# Questions and answers on a designed minibinder for a WXG100 family protein

## What does the binder cover?

The binder lies across a helical surface of the target, a WXG100 family type VII secretion target from Nocardia huaxiensis. Proteins of this family are small, helical and exported by type VII secretion systems. The covered surface is mixed: greasy and aromatic side chains fill its middle, while polar and charged groups sit around them.

Target sequence: MDLATVGKWNDTHLGSYVELLRARRRSLTEVLKTVKTKSELTGWTGAAGDSGRQRFTTLINSLTSDIAILDEVTRRWGDYPTQLAQIKKDHKDLLEFLSGHGATIDDSGQVAEPAPSNVNVDEIEQQAKAIILLADDIDNNAAATMRIVAEGTLI

Starting binder, 89 residues: MFFRAMIIALETLEKKVEEIKNGNNSEARIRRLLLIIQFFKQFFIMILSDDDDDDDDDDDDDDDEMKKLLEKLQELEEEVEKELEKVQQ

In silico complex, binder last:
Amino acid sequence: MDLATVGKWNDTHLGSYVELLRARRRSLTEVLKTVKTKSELTGWTGAAGDSGRQRFTTLINSLTSDIAILDEVTRRWGDYPTQLAQIKKDHKDLLEFLSGHGATIDDSGQVAEPAPSNVNVDEIEQQAKAIILLADDIDNNAAATMRIVAEGTLI
Amino acid sequence: MFFRAMIIALETLEKKVEEIKNGNNSEARIRRLLLIIQFFKQFFIMILSDDDDDDDDDDDDDDDEMKKLLEKLQELEEEVEKELEKVQQ
Repeated sequence: MDLATVGKWNDTHLGSYVELLRARRRSLTEVLKTVKTKSELTGWTGAAGDSGRQRFTTLINSLTSDIAILDEVTRRWGDYPTQLAQIKKDHKDLLEFLSGHGATIDDSGQVAEPAPSNVNVDEIEQQAKAIILLADDIDNNAAATMRIVAEGTLI
Repeated sequence: MFFRAMIIALETLEKKVEEIKNGNNSEARIRRLLLIIQFFKQFFIMILSDDDDDDDDDDDDDDDEMKKLLEKLQELEEEVEKELEKVQQ
């Protein structure tokens, strides 16, 4: 993870994606309620009732599983749009400050020497490091979330 | 952004698809895998949908690699759809 990679991050659609996941969760929750209600109203009796019960149970379990996946992803990713927007803003503000003072920073977060005497190099490099570390943490957490979803271990 | 997450998801999904192709699977398990693949396809498309102009970062190699990941995911979707058709017969 470096400042060049943060500069390339596109965060413009992530908020919309998270809202799409929340809407899908709500839709599946309503479907689950309908399926449960229809299952209860059917009055499962006899051999035909046993087969119908099993089919509804399978569907209920599948819907419950899908909802749990959406819950976990939206829970883990819910703050990412705000966090990414703040990282992009902090990165932009850092670069604009340095440009306005005739200083430059490399991709690793080190200020190029010689630096202007009115620039606190230690403070700037600490700010750059904080941006890189937070971005790396989000990337690692997103990867861990995706592994869990793809494995289906939430169910 | 999220490139590592996309690679891990794709590798995991490839493994799951091979298990489906080599096993005796219920329709429910195959449909669940298909839904997970479609979830990731929407995510990959969102990541790649920055197509509207000049904020091109001059890093075309990364975009090409991400497009290849989406193509692989679409291939997995097709394979799972074929497996689903087999159990519905």

Two binder helices do most of the work in the starting model. Helix 1 runs along the target's late helix, from Asn140 to Glu151. Helix 2 lies over target residues such as Tyr17, Ile69, Val73 and Trp77. An acidic loop follows, and helix 3 stays away from the target.

No laboratory test stands behind any of this: the structures and the effects of the mutations are all computed, not measured. Each design below is compared with the reference, meaning the best design so far.

## 1. Q42D

Would Q42D, in helix 2 of the binder, tighten or loosen the grip on the target?

Result: Neither, likely. Q42D is predicted to bind about as well as the starting design, which remains the reference. Binder Gln42 only grazes target Tyr17. Asp42 instead forms a salt bridge with target Arg24, a natural match of opposite charges. The new contact brings no predicted gain, perhaps because it lies at the rim of the interface.

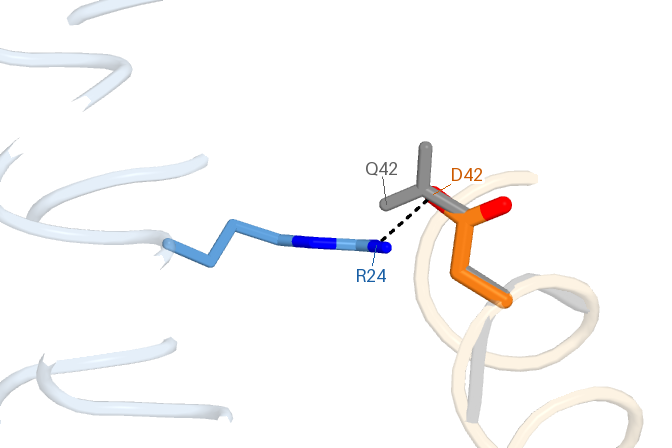
Close-up of Q42D, with the old side chain gray, the new one orange and target residue Arg24 blue; the old binder is laid onto the new pose. Dashes in these pictures mark polar contacts in a single prediction; the text goes by what most predictions agree on, which may be fewer bonds.

## 2. F2W/M46F

If we swap in the F2W/M46F variant, with one mutation at the start of helix 1 and one near the end of helix 2, does the binder hold onto the target any differently?

Result: Yes, F2W/M46F is predicted to hold on far better, and both mutations enter the reference. Phe2 packs against target Leu14, Leu84 and Ala142; Trp2 packs against Leu14 and Trp77. Met46 touches His13, Leu14 and Tyr17, whereas Phe46 keeps only Tyr17. Elsewhere, binder Leu35 gains Ser62, Arg32 loses its hydrogen bond to Ser65, and Phe39 loses Leu21. The larger aromatic surface of Trp2 may suit this greasy, aromatic patch, but the two mutations arrive together and the credit cannot be divided.

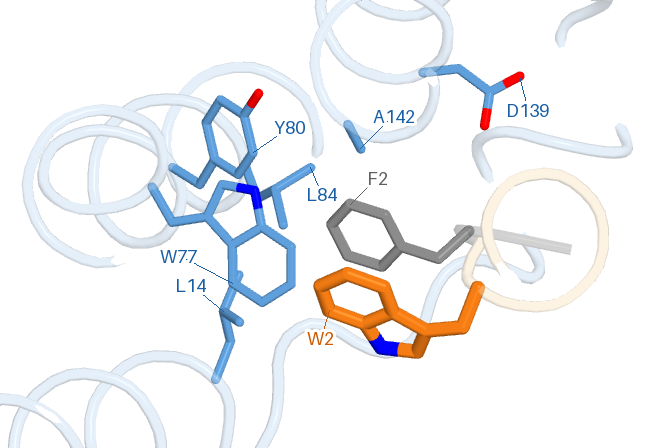
Close-up of F2W, with target residues Leu14, Trp77, Tyr80, Leu84, Asp139 and Ala142.

## 3. A5G

Would A5G, in helix 1, hurt how this binder sticks to the target?

Result: No, A5G should actually help. The predicted gain is plain, and Gly5 joins the reference. Ala5 packs against target Met146, while Gly5 merely grazes Ala143 and Met146. The contacts alone do not explain an improvement. One possible reading is that the helices run close together here, so that a smaller residue eases crowding.

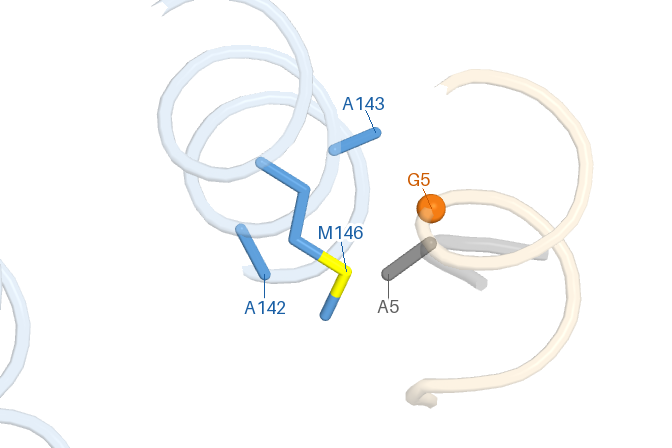
Close-up of A5G, with target residues Ala142, Ala143 and Met146.

## 4. R4P/T12V

For my report I need a short answer, if you would be so kind: what is the expected effect of R4P/T12V, both in helix 1, on binding?

Result: R4P/T12V is expected to diminish binding, and by a large margin, so the reference stands. Arg4 pairs its positive charge with target Asp139 and hydrogen-bonds to Asn140; Pro4 only brushes Asp139. Thr12 packs on Ala150 and Glu151, but Val12 makes only faint contact with Arg147 and Glu151. The binder also shifts. Met1 loses Trp9, Tyr80 and Leu84, while Phe3 gains Trp9 and the backbones of Gly5 and Met6 hydrogen-bond to Asp139. Losing the charge pair is a likely cause, though this design cannot separate the two mutations.

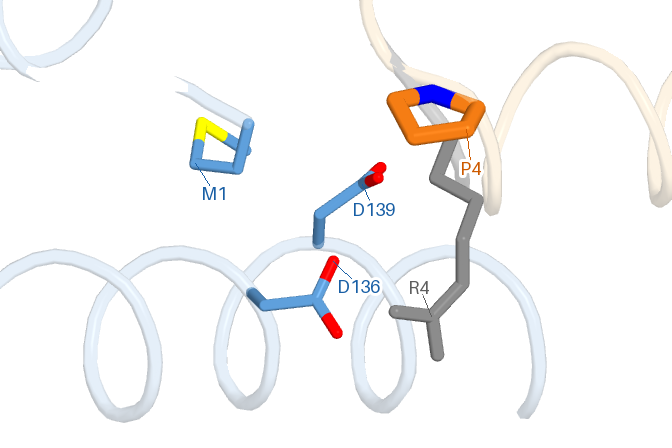
Close-up of R4P, with target residues Met1, Asp136 and Asp139; the old binder is laid onto the new pose.

## 5. F3V/I45Q

Suppose F3V/I45Q were introduced into the binder, the first in helix 1 and the second in helix 2. What would happen to its binding?

Result: Probably little change at all; F3V/I45Q is predicted to match the reference, which is kept. Neither Phe3 nor Ile45 has a steady contact with the target, and neither do Val3 and Gln45. The one gain is binder Ala9 packing on target Met146. Side chains that do not reach the target would be expected to matter little to the interface.

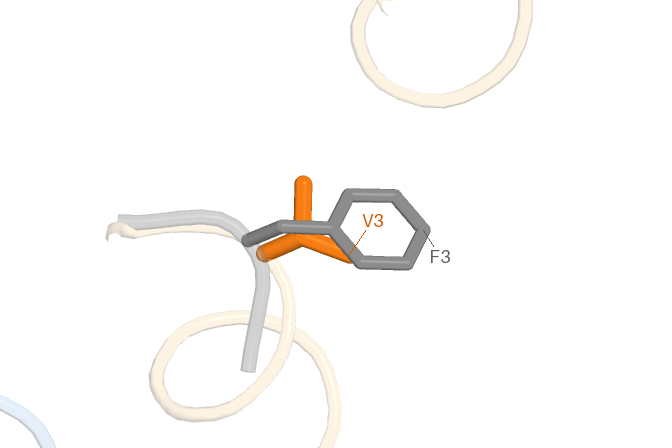
Close-up of F3V, with no target residue near enough to be drawn.

## 6. R4P

Would R4P, made alone in helix 1, tighten or loosen the grip on the target?

Result: Loosen it, according to the prediction, and by a lot; the reference is unchanged. Arg4 gives up its salt bridge with target Asp139 and its hydrogen bond to Asn140, and Pro4 packs on the target's own Met1 instead. The binder moves: Trp2 gains Lys8, Phe3 gains Trp9 and Asp139, and the binder's Met1 loses Trp9, Tyr80 and Leu84. With no second mutation to share the blame, R4P itself accounts for the predicted loss. Proline has no charge with which to answer Asp139, which probably contributes.

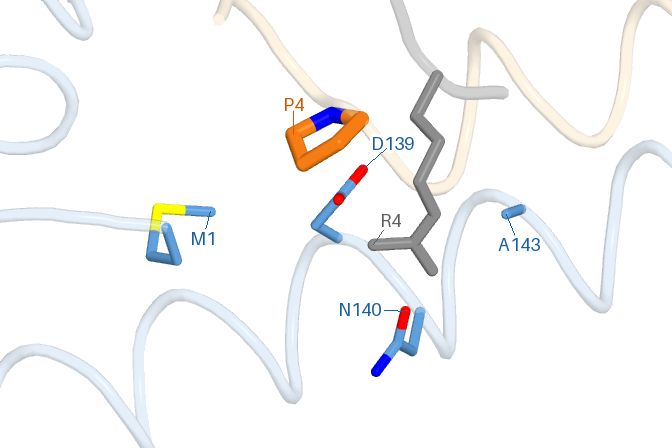
Close-up of R4P, with target residues Met1, Asp139, Asn140 and Ala143.

## 7. L35F

If we swap in the L35F variant, in the middle of helix 2, does the binder hold onto the target any differently?

Result: Not really; L35F is predicted to bind about the same, and Leu35 stays in the reference. Leu35 packs on target Ser62, while Phe35 reaches Asp66, Ile69 and Leu70. The pose shifts as well. Trp2 gains Trp9 and Leu84 but loses Trp77, Arg32 gains a hydrogen bond to Ser65, and Met1 loses Tyr80 and Leu84. Gains and losses may roughly cancel.

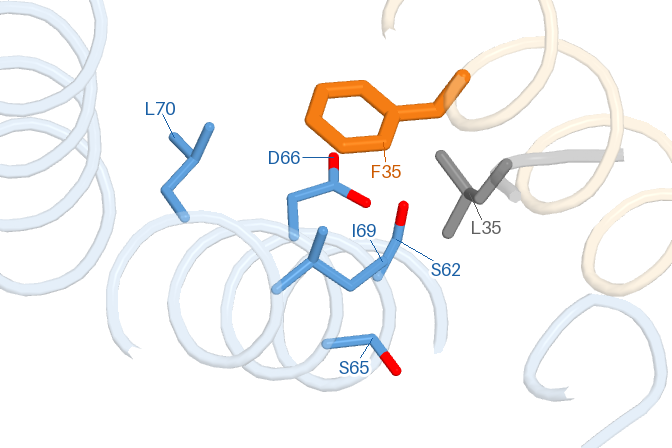
Close-up of L35F, with target residues Ser62, Ser65, Asp66, Ile69 and Leu70.

## 8. R4T/F39M

Would R4T/F39M, one mutation in helix 1 and one in helix 2, hurt how this binder sticks to the target?

Result: Yes, R4T/F39M is predicted to hurt, plainly though not drastically, and the reference holds. Thr4 has no steady contact where Arg4 held Asp139 and Asn140. Phe39 packs on target Ile69, Val73 and Val149; Met39 gives up Val149 but touches Leu21, Ile69, Leu70, Val73 and Met146, and its backbone hydrogen-bonds to Tyr17. In the shifted pose Trp2 gains Trp9 and Asp139, Arg32 gains Ile69, and Met1 loses Trp9, Tyr80 and Leu84. Since Met39 is well supplied with contacts, the lost charge at position 4 is the likelier cause, but the pair is not separated.

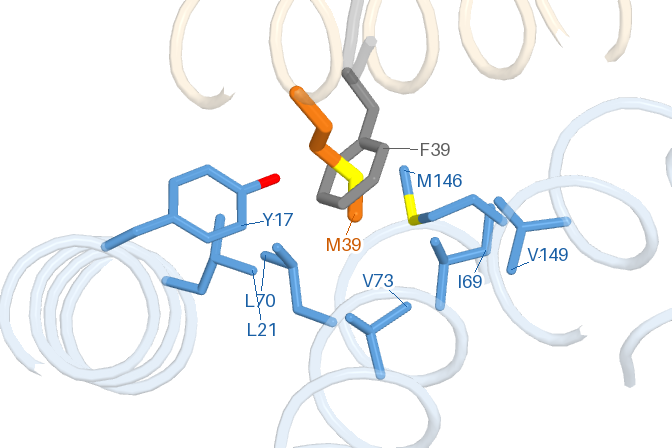
Close-up of F39M, with target residues Tyr17, Leu21, Ile69, Leu70, Val73, Met146 and Val149.

## 9. K16Y/F39K

For my report, another short answer, please: what is the expected effect of K16Y/F39K, in helices 1 and 2, on binding?

Result: K16Y/F39K is expected to diminish binding severely, and neither mutation is kept. In the reference, Lys16 forms a salt bridge with target Glu151 and also hydrogen-bonds to its backbone, while Phe39 packs on Ile69, Val73 and Val149. The model finds no dependable placement for the changed binder, so the contacts of Tyr16 and Lys39 cannot be read. The design removes a charge that faces Glu151 and puts one into a greasy patch; either could plausibly do harm.

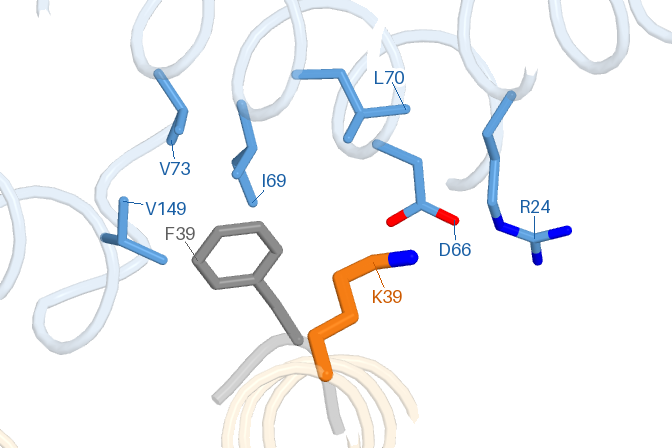
Close-up of F39K, with target residues Arg24, Asp66, Ile69, Leu70, Val73 and Val149.

## 10. G5K

Suppose G5K were introduced into helix 1 of the binder. What would happen to its binding?

Result: It would probably weaken a great deal, so Gly5 remains in the reference. Gly5 barely meets target Ala143 and Met146. Lys5 forms a salt bridge with Asp136, packs on Asp139 and Asn140, and hydrogen-bonds to Asn140. The pose shifts: Trp2 gains Trp9, Met6 gains Ala143 and Ala9 gains Met146, but Met1 loses Trp9, Tyr80 and Leu84. The added contacts do not rescue the design, perhaps because a long side chain is too bulky for this spot and pushes the helix out of place.

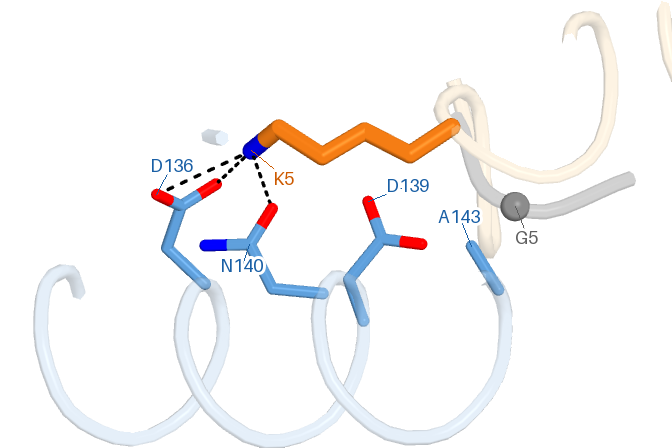
Close-up of G5K, with target residues Asp136, Asp139, Asn140 and Ala143; the old binder is laid onto the new pose.

## 11. L35N/F46W

Would L35N/F46W, both in helix 2, tighten or loosen the grip on the target?

Result: Tighten it, by prediction. The gain is plain, and both mutations enter the reference. Leu35 packs on target Ser62; Asn35 hydrogen-bonds to the side chains of Ser62 and Asp66 and to the backbone of Ser62. Phe46 packs only on Tyr17, while Trp46 covers His13, Leu14 and Tyr17. Ile36 loses Ile155. A polar side chain among polar neighbors and a larger aromatic one both look favorable, but this design does not show how much each contributes.

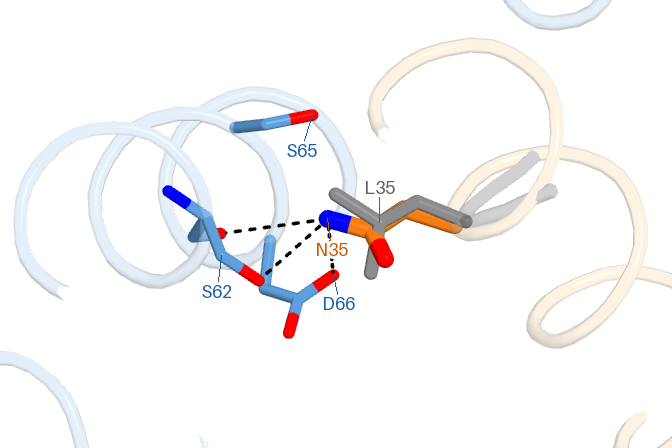
Close-up of L35N, with target residues Ser62, Ser65 and Asp66.

## 12. A28Q

If we swap in the A28Q variant, near the start of helix 2, does the binder hold onto the target any differently?

Result: Not really; A28Q is predicted to perform about the same, and the reference keeps Ala28. Ala28 has no steady contact with the target, and Gln28 only skims Asn61. So slight a touch would be expected to add little.

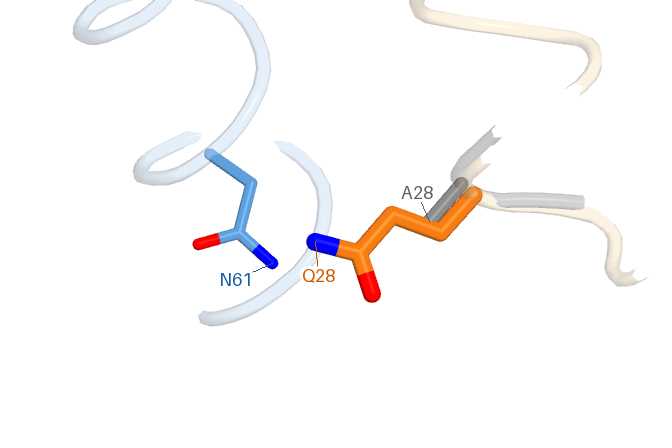
Close-up of A28Q, with target residue Asn61.

## 13. W2N/D54L

Would W2N/D54L, at the start of helix 1 and in the acidic loop, hurt how this binder sticks to the target?

Result: Yes, W2N/D54L is predicted to hurt badly, and the reference is retained. Trp2 packs on target Leu14, Trp77, Tyr80, Ala142 and Met146. Asn2 packs on Asp139 and Ala143 and hydrogen-bonds to Asn140, with its backbone bonded to Asp139. Asp54 has a faint contact with Asn10, which Leu54 loses. Met1 comes away from Trp9, Tyr80 and Leu84, although Glu27 gains Thr58, Phe39 gains Met146, and Trp46 hydrogen-bonds to the backbone of His13. Small, polar Asn2 cannot replace Trp2's aromatic surface, a likely reason for the loss, though D54L is not ruled out.

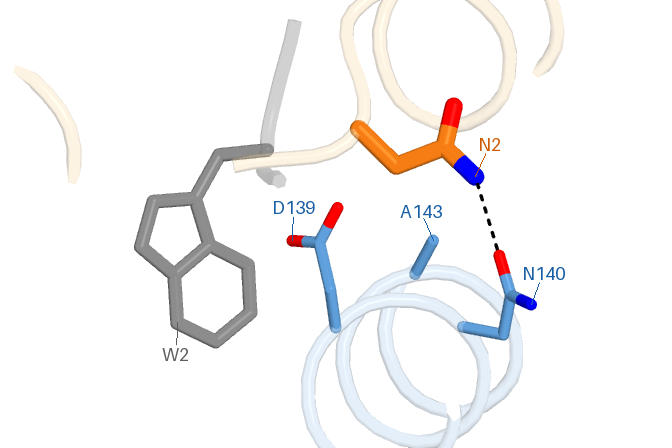
Close-up of W2N, with target residues Asp139, Asn140 and Ala143; the old binder is laid onto the new pose.

## 14. N35F/F43T

Once more for the report: what is the expected effect of N35F/F43T, both in helix 2, on binding?

Result: N35F/F43T is expected to diminish binding strongly, leaving the reference as it was. Asn35 gives up its hydrogen bonds to target Ser62 and Asp66, and Phe35 packs on Asp66, Ile69 and Leu70. Phe43 packs on Tyr17, Trp77 and Met146; Thr43 keeps the first two and hydrogen-bonds to Tyr17 through both side chain and backbone, but loses Met146. Nearby, Ile36 gains Ile69, and Phe39 trades Ile69 for Leu21. Lys16 loses its salt bridge with Glu151, and Trp46 loses Leu14. Thr43 offers less greasy surface than Phe43, which may add to the harm.

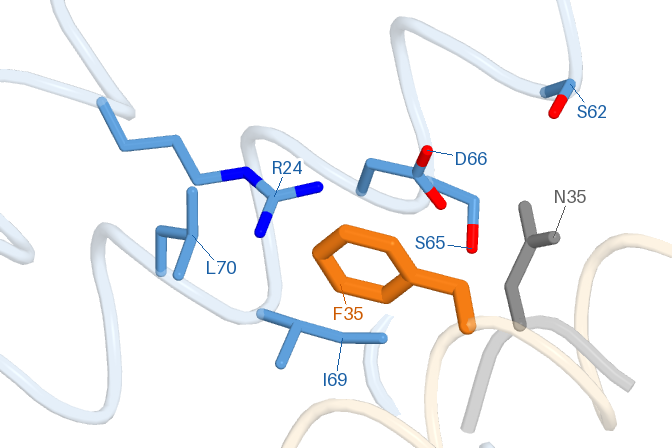
Close-up of N35F, with target residues Arg24, Ser62, Ser65, Asp66, Ile69 and Leu70.

## 15. D50G/D64A

Suppose D50G/D64A were introduced, the first in the acidic loop and the second in helix 3. What would happen to binding?

Result: Probably little change at all; D50G/D64A is predicted to equal the reference, which stays. Asp50 packs on target His13, while Gly50 just touches Asn10. Neither Asp64 nor Ala64 has a steady contact. The contact at position 50 seems to count for little, perhaps because it is on the edge.

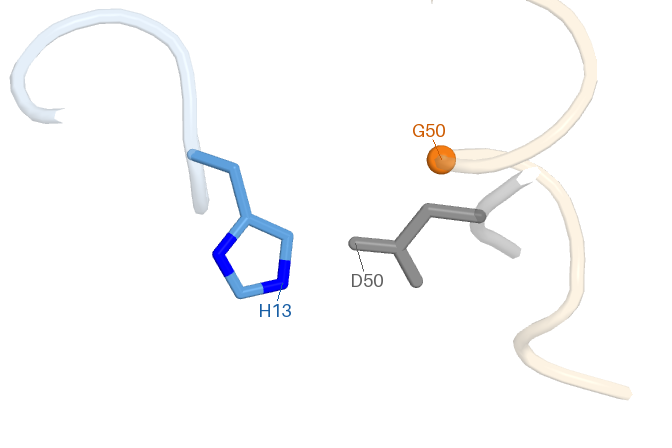
Close-up of D50G, with target residue His13.

## 16. E27Y/F39M

Would E27Y/F39M, at the start and in the middle of helix 2, tighten or loosen the grip on the target?

Result: Loosen it considerably, the model predicts, and the reference does not change. Glu27 lightly touches target Thr58; Tyr27 finds no steady partner. Phe39 packs on Ile69, Val73 and Val149, whereas Met39 packs on Ile69 and Leu70 and bonds to Tyr17 through its backbone. In the shifted pose Trp46 gains Leu20, Met1 loses Tyr80, and Trp2 loses Trp77 and Met146. Losing the aromatic ring at 39 may matter, but E27Y could share the blame.

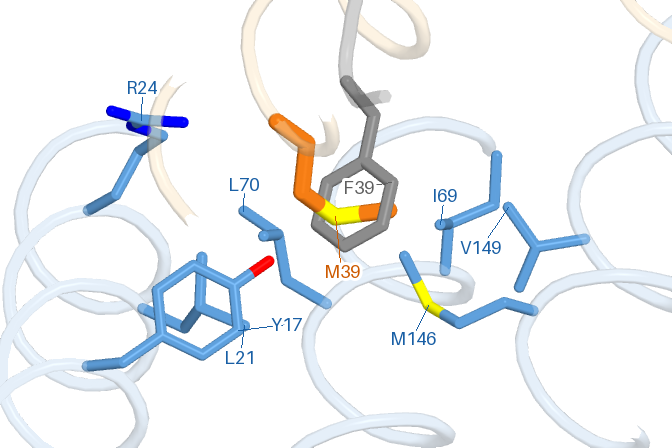
Close-up of F39M, with target residues Tyr17, Leu21, Arg24, Ile69, Leu70, Met146 and Val149.

## 17. N35F

If we swap in the N35F variant, a single mutation in helix 2, does the binder hold onto the target any differently?

Result: Yes, N35F is predicted to lose hold, a plain loss, so Asn35 stays. The hydrogen bonds to target Ser62 and Asp66 disappear, and Phe35 packs on Asp66 and Ile69. Ile36 gains Ile69 as Phe39 loses it. Phenylalanine's side chain cannot hydrogen-bond to these polar groups, a probable reason. The loss is smaller than for N35F/F43T, which suggests that F43T does harm of its own.

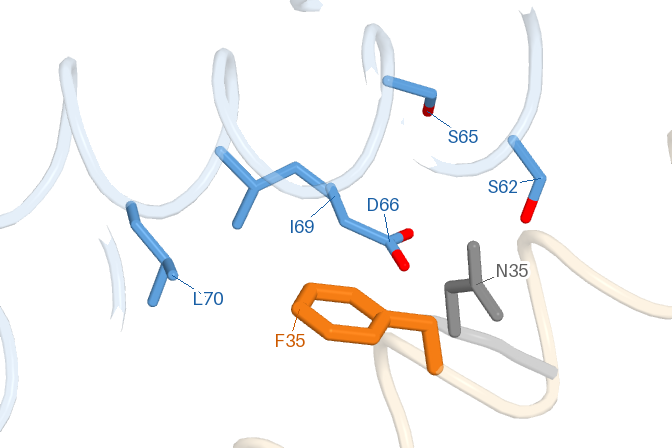
Close-up of N35F, with target residues Ser62, Ser65, Asp66, Ile69 and Leu70.

## 18. N35F/D59F

Would N35F/D59F, in helix 2 and the acidic loop, hurt how this binder sticks to the target?

Result: Yes, N35F/D59F is predicted to hurt, again plainly, and the reference survives. Phe35 once more replaces the hydrogen bonds to target Ser62 and Asp66 with packing on Asp66 and Ile69. Neither Asp59 nor Phe59 has a steady contact. Ile36 gains Ile69, Phe39 swaps Ile69 for Leu21, and Trp46 loses Leu14 but hydrogen-bonds to the backbone of His13. N35F alone gives a similar predicted loss, so D59F probably adds little.

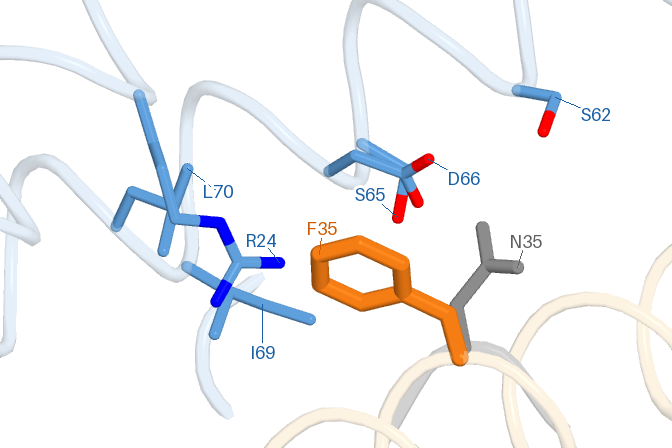
Close-up of N35F, with target residues Arg24, Ser62, Ser65, Asp66, Ile69 and Leu70.

## Which design comes out on top?

The best design is the one with L35N/F46W added to F2W, A5G and the earlier M46F. Relative to the start it carries F2W, A5G, L35N and M46W, and it is predicted to bind far better.

Best design: MWFRGMIIALETLEKKVEEIKNGNNSEARIRRLLNIIQFFKQFFIWILSDDDDDDDDDDDDDDDEMKKLLEKLQELEEEVEKELEKVQQ

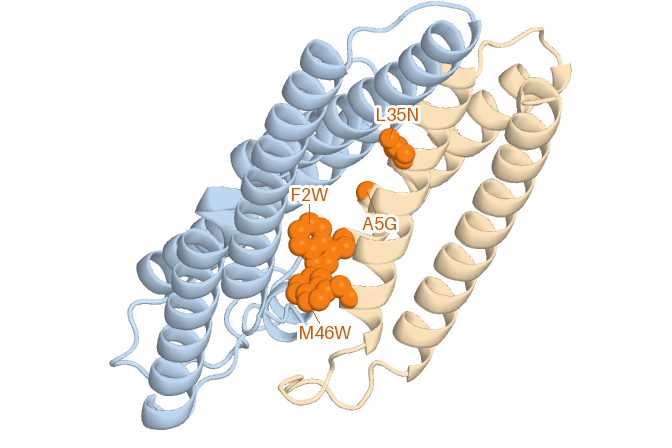
The whole final complex, with the target pale blue, the binder pale orange and the side chains that differ from the start shown as orange spheres.

## What does this target want from a binder?

The predictions favor a positive charge at binder position 4, facing target Asp139 and Asn140. This is the firmest lesson, since R4P fails alone and every design that loses Arg4 is predicted to do worse. Lys16 plays a similar part opposite Glu151, but it is changed only together with Phe39.

At position 5 they favor next to nothing: glycine beats alanine, and lysine is strongly disfavored despite its new contacts. At position 35 they favor a small polar side chain that can hydrogen-bond to Ser62 and Asp66. Asparagine beats phenylalanine there in a direct comparison, while leucine and phenylalanine rank alike in an earlier reference.

Large aromatic side chains appear to suit positions 2 and 46, near Leu14, Tyr17 and Trp77, though both tryptophans arrive alongside another mutation. Phe39 and Phe43 also look worth keeping against the greasy middle of the surface, with the same caution: neither is ever changed alone.

What should be avoided is bulk at position 5, loss of charge at position 4, and probably a charge at position 39. Extra contacts are no guarantee, as G5K shows. By contrast, the changes tried at positions 3, 28, 42, 45, 50 and 64 make little predicted difference, so those sites offer freedom rather than grip.